A glutamate flanked by arginines marked the binding site on the target, a pyridoxamine 5'-phosphate oxidase family protein from Actinomycetota. Variants of a 65-residue minibinder were ranked against this site, each a single edit of the incumbent, the best design to that point. All structures and binding outcomes were computed predictions, and none was tested by experiment.

The target sequence was: MIDADMRLIVEAAKLTFVATVRPDGSPSLSPKASARVYDDEHIAFMNIASPGTIENLTADPRIEMNTVDIFRRRGYRFTGTAAIHDRESPVYQWLHSWLLDLNGPGYPAHEAVLVHVDRVQPIMSPAYAFGGGDETALVAEWSKKYQAGQSEMEKM

The starting binder was: NEKLNDEEEDREFMVAIRASIEASLYRLANDKGPPTIKVVLTKNPDGSFTVTSTFDDGTVLEVTS

Structure prediction before any mutation:
Amino acid sequence: MIDADMRLIVEAAKLTFVATVRPDGSPSLSPKASARVYDDEHIAFMNIASPGTIENLTADPRIEMNTVDIFRRRGYRFTGTAAIHDRESPVYQWLHSWLLDLNGPGYPAHEAVLVHVDRVQPIMSPAYAFGGGDETALVAEWSKKYQAGQSEMEKM
Amino acid sequence: NEKLNDEEEDREFMVAIRASIEASLYRLANDKGPPTIKVVLTKNPDGSFTVTSTFDDGTVLEVTS
């Protein structure tokens, strides 16, 4: 079951790392920027330019999704099984509409992948066990640190 | 309790992320059924950290920083 906190993290984290298995049995890891929570049991992402991921999932639907919030210093690993959805599916249309709103008309979108989530494991910074675990302070601290890096890039 | 400074926290957070992704890859590559049910961070005598992932079938995977 995907709760409100898991939705928050998936939406706040800009990248989700998707693990699949190739036909030869070796693992594959692919970053995805289009992951969204569909409902309490499902996460979806769009295949924009990863035909290998679709080939893997067609042969073996097992999937692992790892996503982390670098400001909150925590995340989740989602374990599940994937189903491929074409342009006629409500899942595809829902995800595609969102991508078009972000990226404009004509943005490529080949298939939607709908993941039924079976298990969830938290990923936690040790700050939560050893540093008092104050999320608000971590966000403030890491937002400041990453802004300093951005400020250096903006200098001319 | 000892507080971690920013560099220690960042390093150990990266180890936690690495351990989670490696558990995913290990499960998929080895056709293991269940996901991990327990993740433990342990400080080693030499100052390194080990993340221990236990699968619900009792299999254990360890990643050391």

In the starting model, the binder's helix lay across the target's sheet. Near the beginning of the helix, acidic side chains paired with target Arg73 and Lys145, and binder Phe13 lay among residues including target Val68 and Met124. In the middle, binder Ser20 and Ser24 faced a polar patch comprising that glutamate, Glu64, together with Asn66 and Arg77. At the far end, binder Leu25 and Leu28 covered a more hydrophobic surface.

The first trial changed binder Ser20 to Glu, and with this edit affinity was predicted to decrease. The mid-helix serine had hydrogen-bonded to target Asn66 and made a backbone hydrogen bond with Arg77. Glutamate traded these for a salt bridge to Arg77, which apparently did not repay the loss. The starting design remained the incumbent.

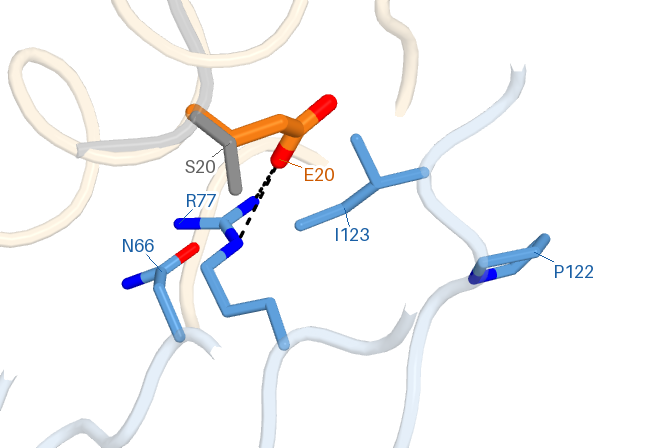
Binder Ser20 to Glu near target Asn66, Arg77 and Ile123, with the old side chain gray, the new one orange and target residues blue. In every panel, a dashed line is a polar contact in that particular model; the text goes by what most predictions agree on, which may be fewer bonds.

The variant taking binder Lys32 to Ser was compared with the incumbent, and its predicted binding was judged far worse. The lysine, in the loop after the helix, had only grazed target Arg62, yet the variant could not be placed reliably on the target. So slight a contact did not explain the result.

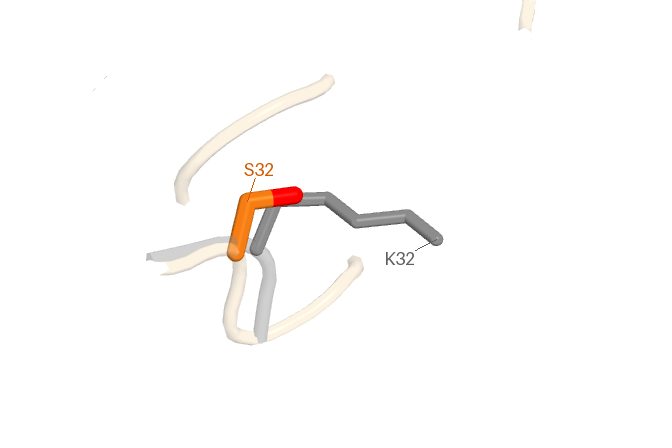
Binder Lys32 to Ser, with no target residue near enough to draw.

When binder Pro35 was changed to Tyr, the incumbent was expected to be much the better binder. This loop proline had rested against target Thr79 and Arg119, whereas the variant had no dependable binding mode. A bulky, rigid aromatic ring may have been hard to accommodate against those strands.

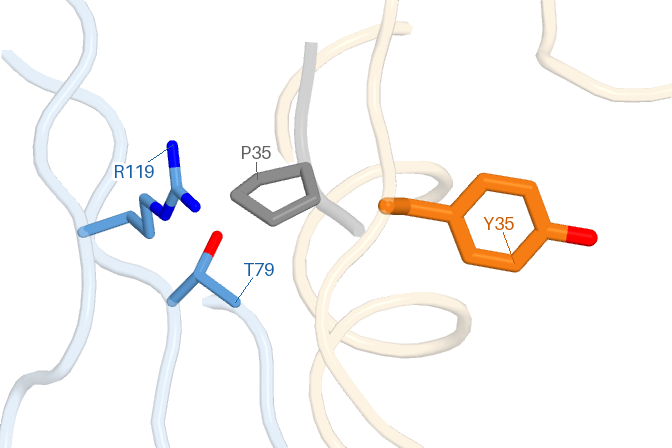
Binder Pro35 to Tyr, overlaid on the incumbent's pose beside target Thr79 and Arg119.

Changing binder Leu28 to Pro sharply lowered predicted binding. Leucine had nestled among target Ala19, Thr20, Val21, Arg62 and Glu64, with a backbone hydrogen bond to Arg62. No trustworthy complex emerged with proline, which probably both removed that packing and distorted the end of the helix.

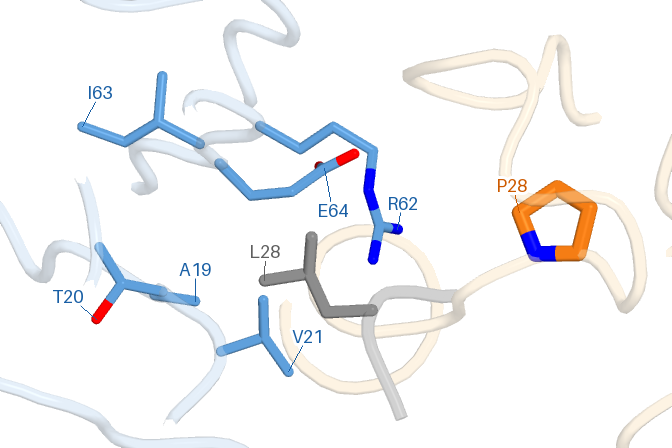
Binder Leu28 to Pro, superposed on the incumbent's pose among target Ala19, Val21, Arg62 and Glu64.

Setting the binder edit Ser24 to Asn against the incumbent gave a large predicted advantage to the incumbent. The serine had hydrogen-bonded to target Glu64 and Asn66 at the centre of the interface. Asparagine is also polar, but it left the binder's placement uncertain, suggesting that there was room for a hydroxyl and little more.

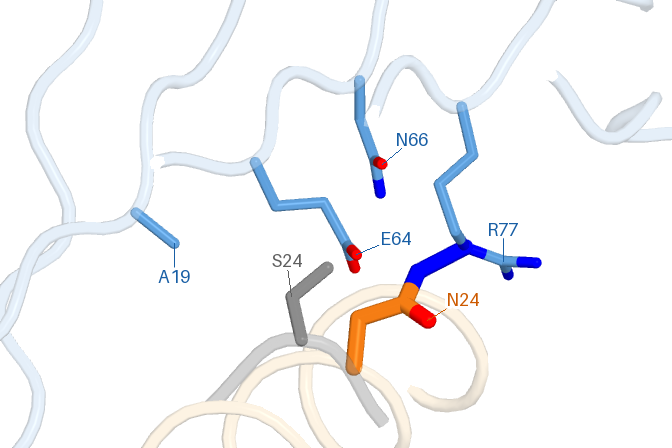
Binder Ser24 to Asn, facing target Glu64, Asn66 and Arg77.

With binder Ala16 changed to Leu, affinity was predicted to increase. Alanine had scarcely reached target Ile123 and Met124, while leucine extended from the helix to pack against Pro126, and this added hydrophobic contact plausibly supplied the gain. Elsewhere, binder Asp10 acquired a hydrogen bond to target Tyr146. There were costs too: binder Leu4 left target Pro126, and binder Glu9 lost its bonds to target Arg73 and Ser125 and approached the like-charged Glu141. The variant became the incumbent.

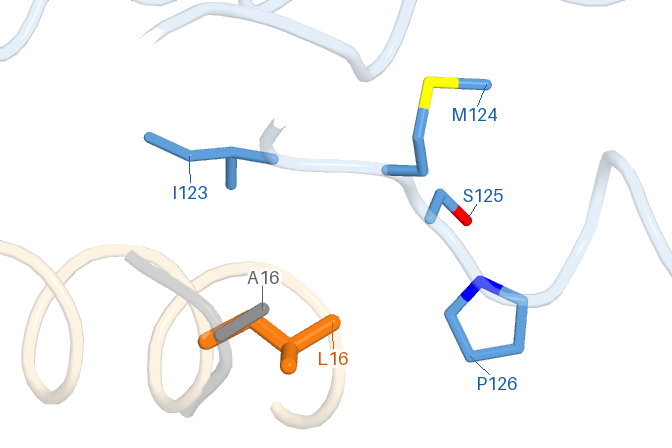
Binder Ala16 to Leu, alongside target Ile123, Met124, Ser125 and Pro126.

The variant taking binder Leu25 to Phe was assessed next, and its modelled binding was far worse. In the incumbent, this helix leucine had fitted against target Ala19, Pro27 and Leu29. Phenylalanine preserved the hydrophobic character but yielded no reliable complex, so the patch seemed to select for size and shape as well.

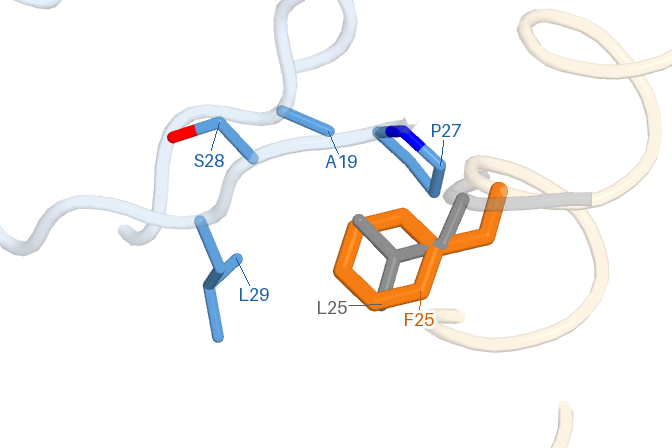
Binder Leu25 to Phe, with target Ala19, Pro27 and Leu29.

Once binder Glu12 was changed to Ala, the incumbent was outperformed in predicted binding. Both residues packed against target Pro126, and the differences lay nearby. Binder Leu4 returned to that proline, and binder Glu9 withdrew from target Glu141 and Trp142 to recover its salt bridge with Arg73 and hydrogen bond with Ser125, although binder Asp10 lost its bond to target Tyr146. A small, helix-favoring residue may have suited the nonpolar proline better and eased charge crowding in this acidic stretch. Ala12 was carried forward with Leu16.

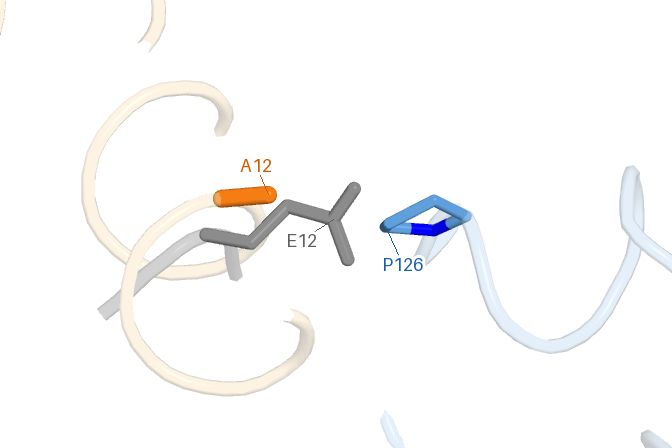
Binder Glu12 to Ala, next to target Pro126.

Changing binder Pro35 to Arg raised predicted binding. Like the proline, arginine lay against target Arg119, but it also formed a salt bridge with Asp118, which apparently outweighed the nearby positive charge. Its flexible chain may have fitted where tyrosine's ring could not. Binder Ser24 took over from Ser20 in bonding to target Arg77, binder Arg27 met target Thr79, and binder Asn30 gained a backbone hydrogen bond with target Arg62, while binder Thr36 lost its bond to target Gln121. Arg35 joined the incumbent.

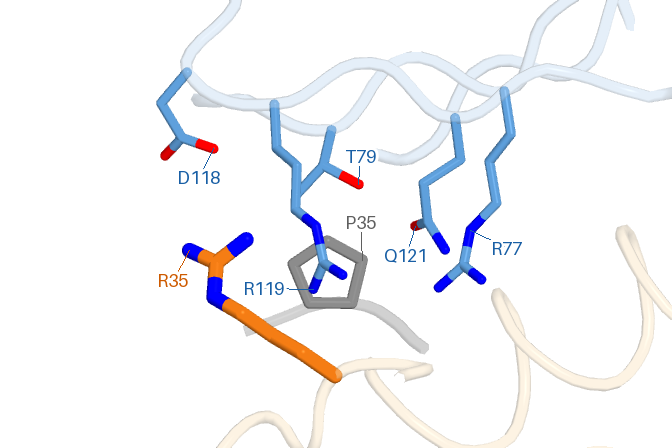
Binder Pro35 to Arg, near target Thr79, Asp118 and Arg119.

Between the binder edit Ala23 to Glu and the incumbent, the computed advantage lay heavily with the incumbent. This helix alanine had only brushed target Arg77. Although glutamate offered a complementary charge, the variant found no convincing position on the target, perhaps because a longer side chain crowded the polar centre.

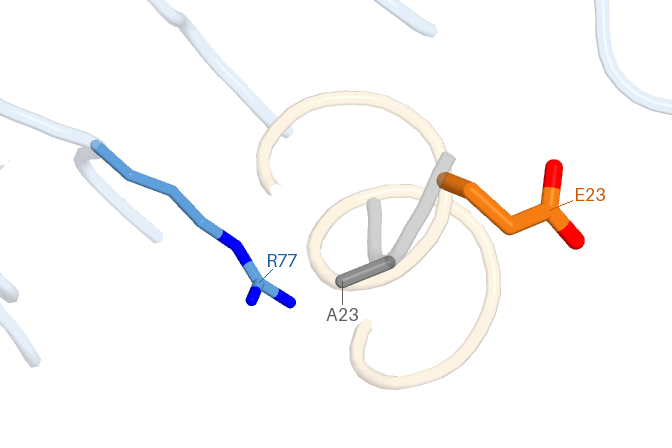
Binder Ala23 to Glu, laid onto the incumbent's pose by target Arg77.

With binder Ala23 changed to Leu instead, affinity was expected to fall steeply. Leucine made no more contact with target Arg77 than alanine had, but that arginine switched its hydrogen bond from binder Ser24 to Ser20, and binder Arg27 lost its backbone bond with target Arg62. These shifts hardly accounted for so large a drop, though the poor showing of both glutamate and leucine suggested that the position needed to stay small.

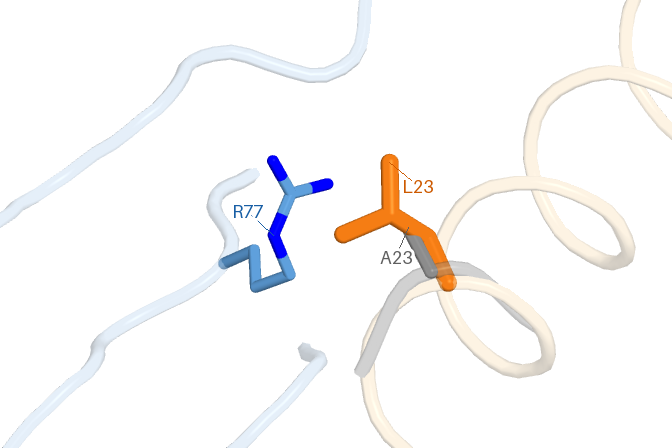
Binder Ala23 to Leu, opposite target Arg77.

The variant taking binder Leu28 to Tyr was weighed against the incumbent, and its predicted binding was judged much poorer. Tyrosine kept most of leucine's neighbours and hydrogen-bonded to the backbone of target Ile63 and Glu64, but gave up the Thr20 contact and the backbone bond with Arg62. Binder Ser24 also lost target Arg77, and binder Arg27 lost target Arg62 and Thr79. The larger ring probably unseated this end of the helix.

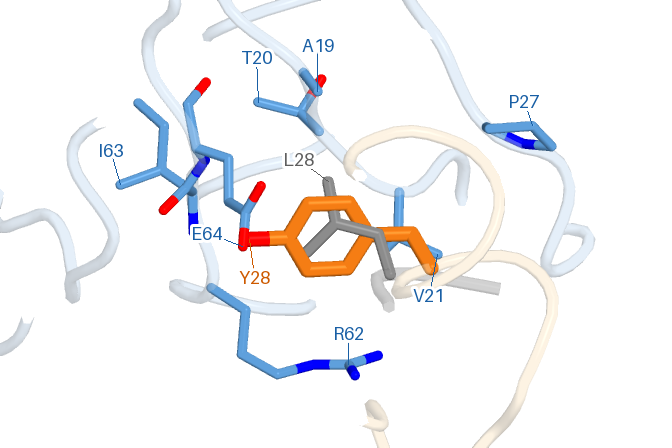
Binder Leu28 to Tyr, among target Ala19, Val21, Arg62, Ile63 and Glu64.

When binder Phe13 was changed to Tyr, the incumbent was roughly matched in predicted binding. Phenylalanine had contacted target Val68, Arg73, Arg74, Met124 and Ser125. Tyrosine added hydrogen bonds to the backbone of Asp69 and Arg74 but lost the packing with Val68 and Met124. Polar gains and nonpolar losses seemed to cancel, and Phe13 was retained.

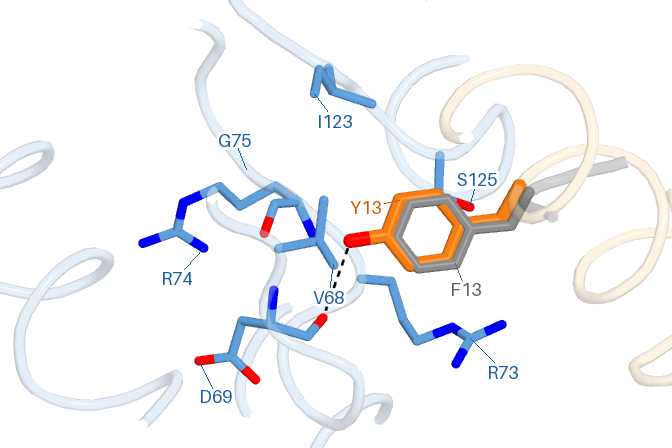
Binder Phe13 to Tyr, with target Val68, Asp69, Arg73, Arg74 and Ser125.

Changing binder Asn1 to Ser left predicted binding essentially intact. Neither residue made a lasting contact with the target, as is common at a loose chain terminus, and the edit was not kept.

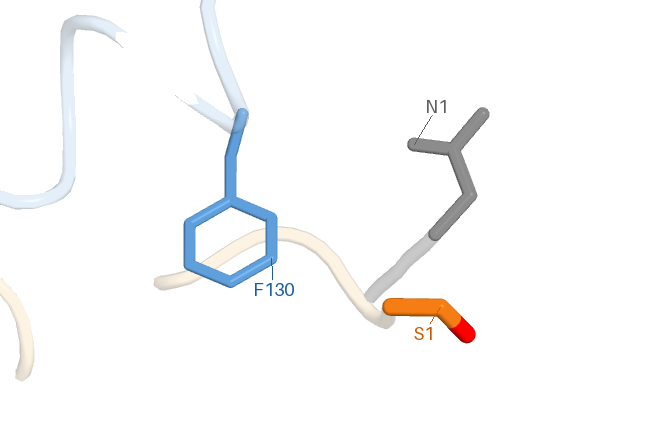
Binder Asn1 to Ser, shown with target Phe130.

Comparing the binder edit Ser20 to Gln with the incumbent gave the predicted advantage to the incumbent. Glutamine still touched target Ile123 and formed hydrogen bonds with Arg77, but it forfeited serine's bond to Asn66, and binder Phe13 and Arg27 lost contacts too. As with glutamate, a longer side chain engaging Arg77 appeared a poor substitute for a short one engaging Asn66.

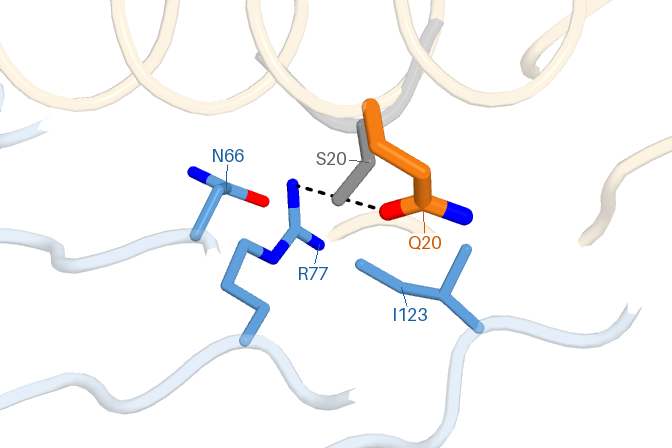
Binder Ser20 to Gln, beside target Asn66, Arg77 and Ile123.

With binder Leu28 changed to Gln, affinity was predicted to decrease greatly. Whereas leucine had sat against target Ala19, Thr20 and Val21, the variant could not be docked with any certainty. Glutamine is similar in size and compatible with a helix, so the likely cost was a polar amide on a largely nonpolar surface.

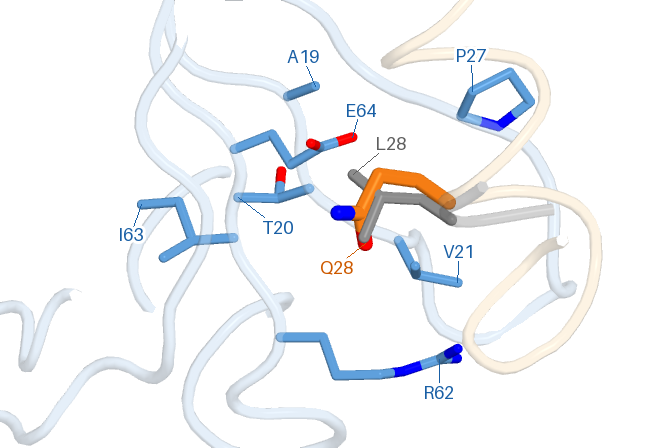
Binder Leu28 to Gln, near target Ala19, Thr20, Val21 and Arg62.

The variant taking binder Arg27 to Glu was set beside the incumbent, and its computed binding was judged about equivalent. From late in the helix, arginine had formed a salt bridge with target Glu64. Glutamate faced a like charge there but paired with target Arg77 and Arg119, and the backbone bond with Arg62 survived. The mixed surface seemed to offer partners for either charge, and Arg27 stayed.

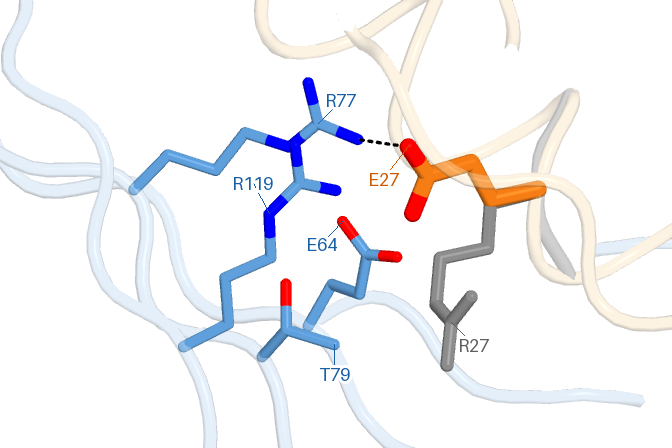
Binder Arg27 to Glu, among target Glu64, Arg77, Thr79 and Arg119.

When binder Glu9 was changed to Arg, the incumbent was predicted to be the better binder by far. Early in the helix, glutamate had made a salt bridge with target Arg73 and a hydrogen bond with Ser125. Arginine merely lay against target Pro126, Ala127 and Gly131, and binder Asp6 lost its salt bridge with target Lys145. Repulsion from Arg73 probably turned the new side chain away and loosened the neighbouring charge pairs.

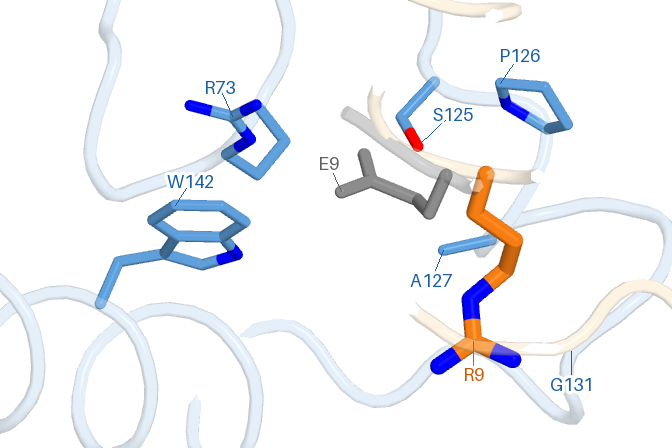
Binder Glu9 to Arg, with target Arg73, Ser125, Pro126, Ala127 and Gly131.

The best design overall combined Ala16 to Leu, Glu12 to Ala and Pro35 to Arg. It ranked far above the start in predicted binding, and its interface was modelled with confidence.

Its sequence was: NEKLNDEEEDRAFMVLIRASIEASLYRLANDKGPRTIKVVLTKNPDGSFTVTSTFDDGTVLEVTS

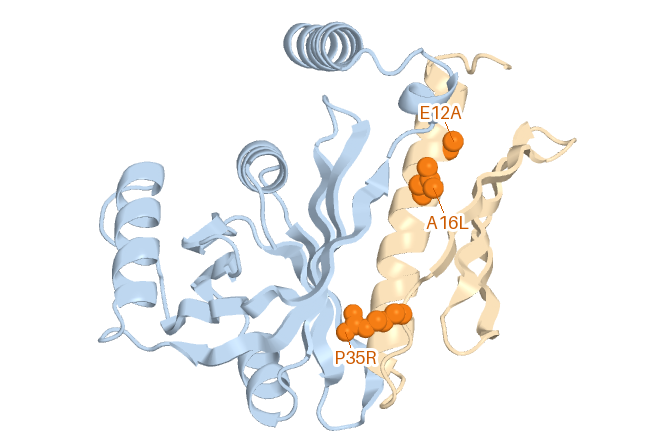
The whole final complex, with the target pale blue, the binder pale orange and side chains that differ from the start as orange spheres.

Taken together, the predictions favored a helix with a compact polar centre and hydrophobic anchors on either side. The centre called for serines at binder positions 20 and 24, bonding to the target's Glu64, Asn66 and Arg77 patch, and for alanine at 23. Every larger residue tried at these positions fared worse. Binder positions 25 and 28 preferred leucine, with aromatic rings best avoided at both, and proline or a polar amide at 28. The other anchor, position 13, accepted phenylalanine or tyrosine.

Near target Pro126, the predictions preferred nonpolar residues, alanine at binder position 12 and leucine at 16, although the leucine's contact did not persist in the final model. Charge was best matched locally, with an acid at binder position 9 for target Arg73 and arginine, rather than an aromatic ring, at 35 for target Asp118. Binder position 27 tolerated either sign, while Lys32 was better kept than replaced by serine, for reasons the contacts did not reveal.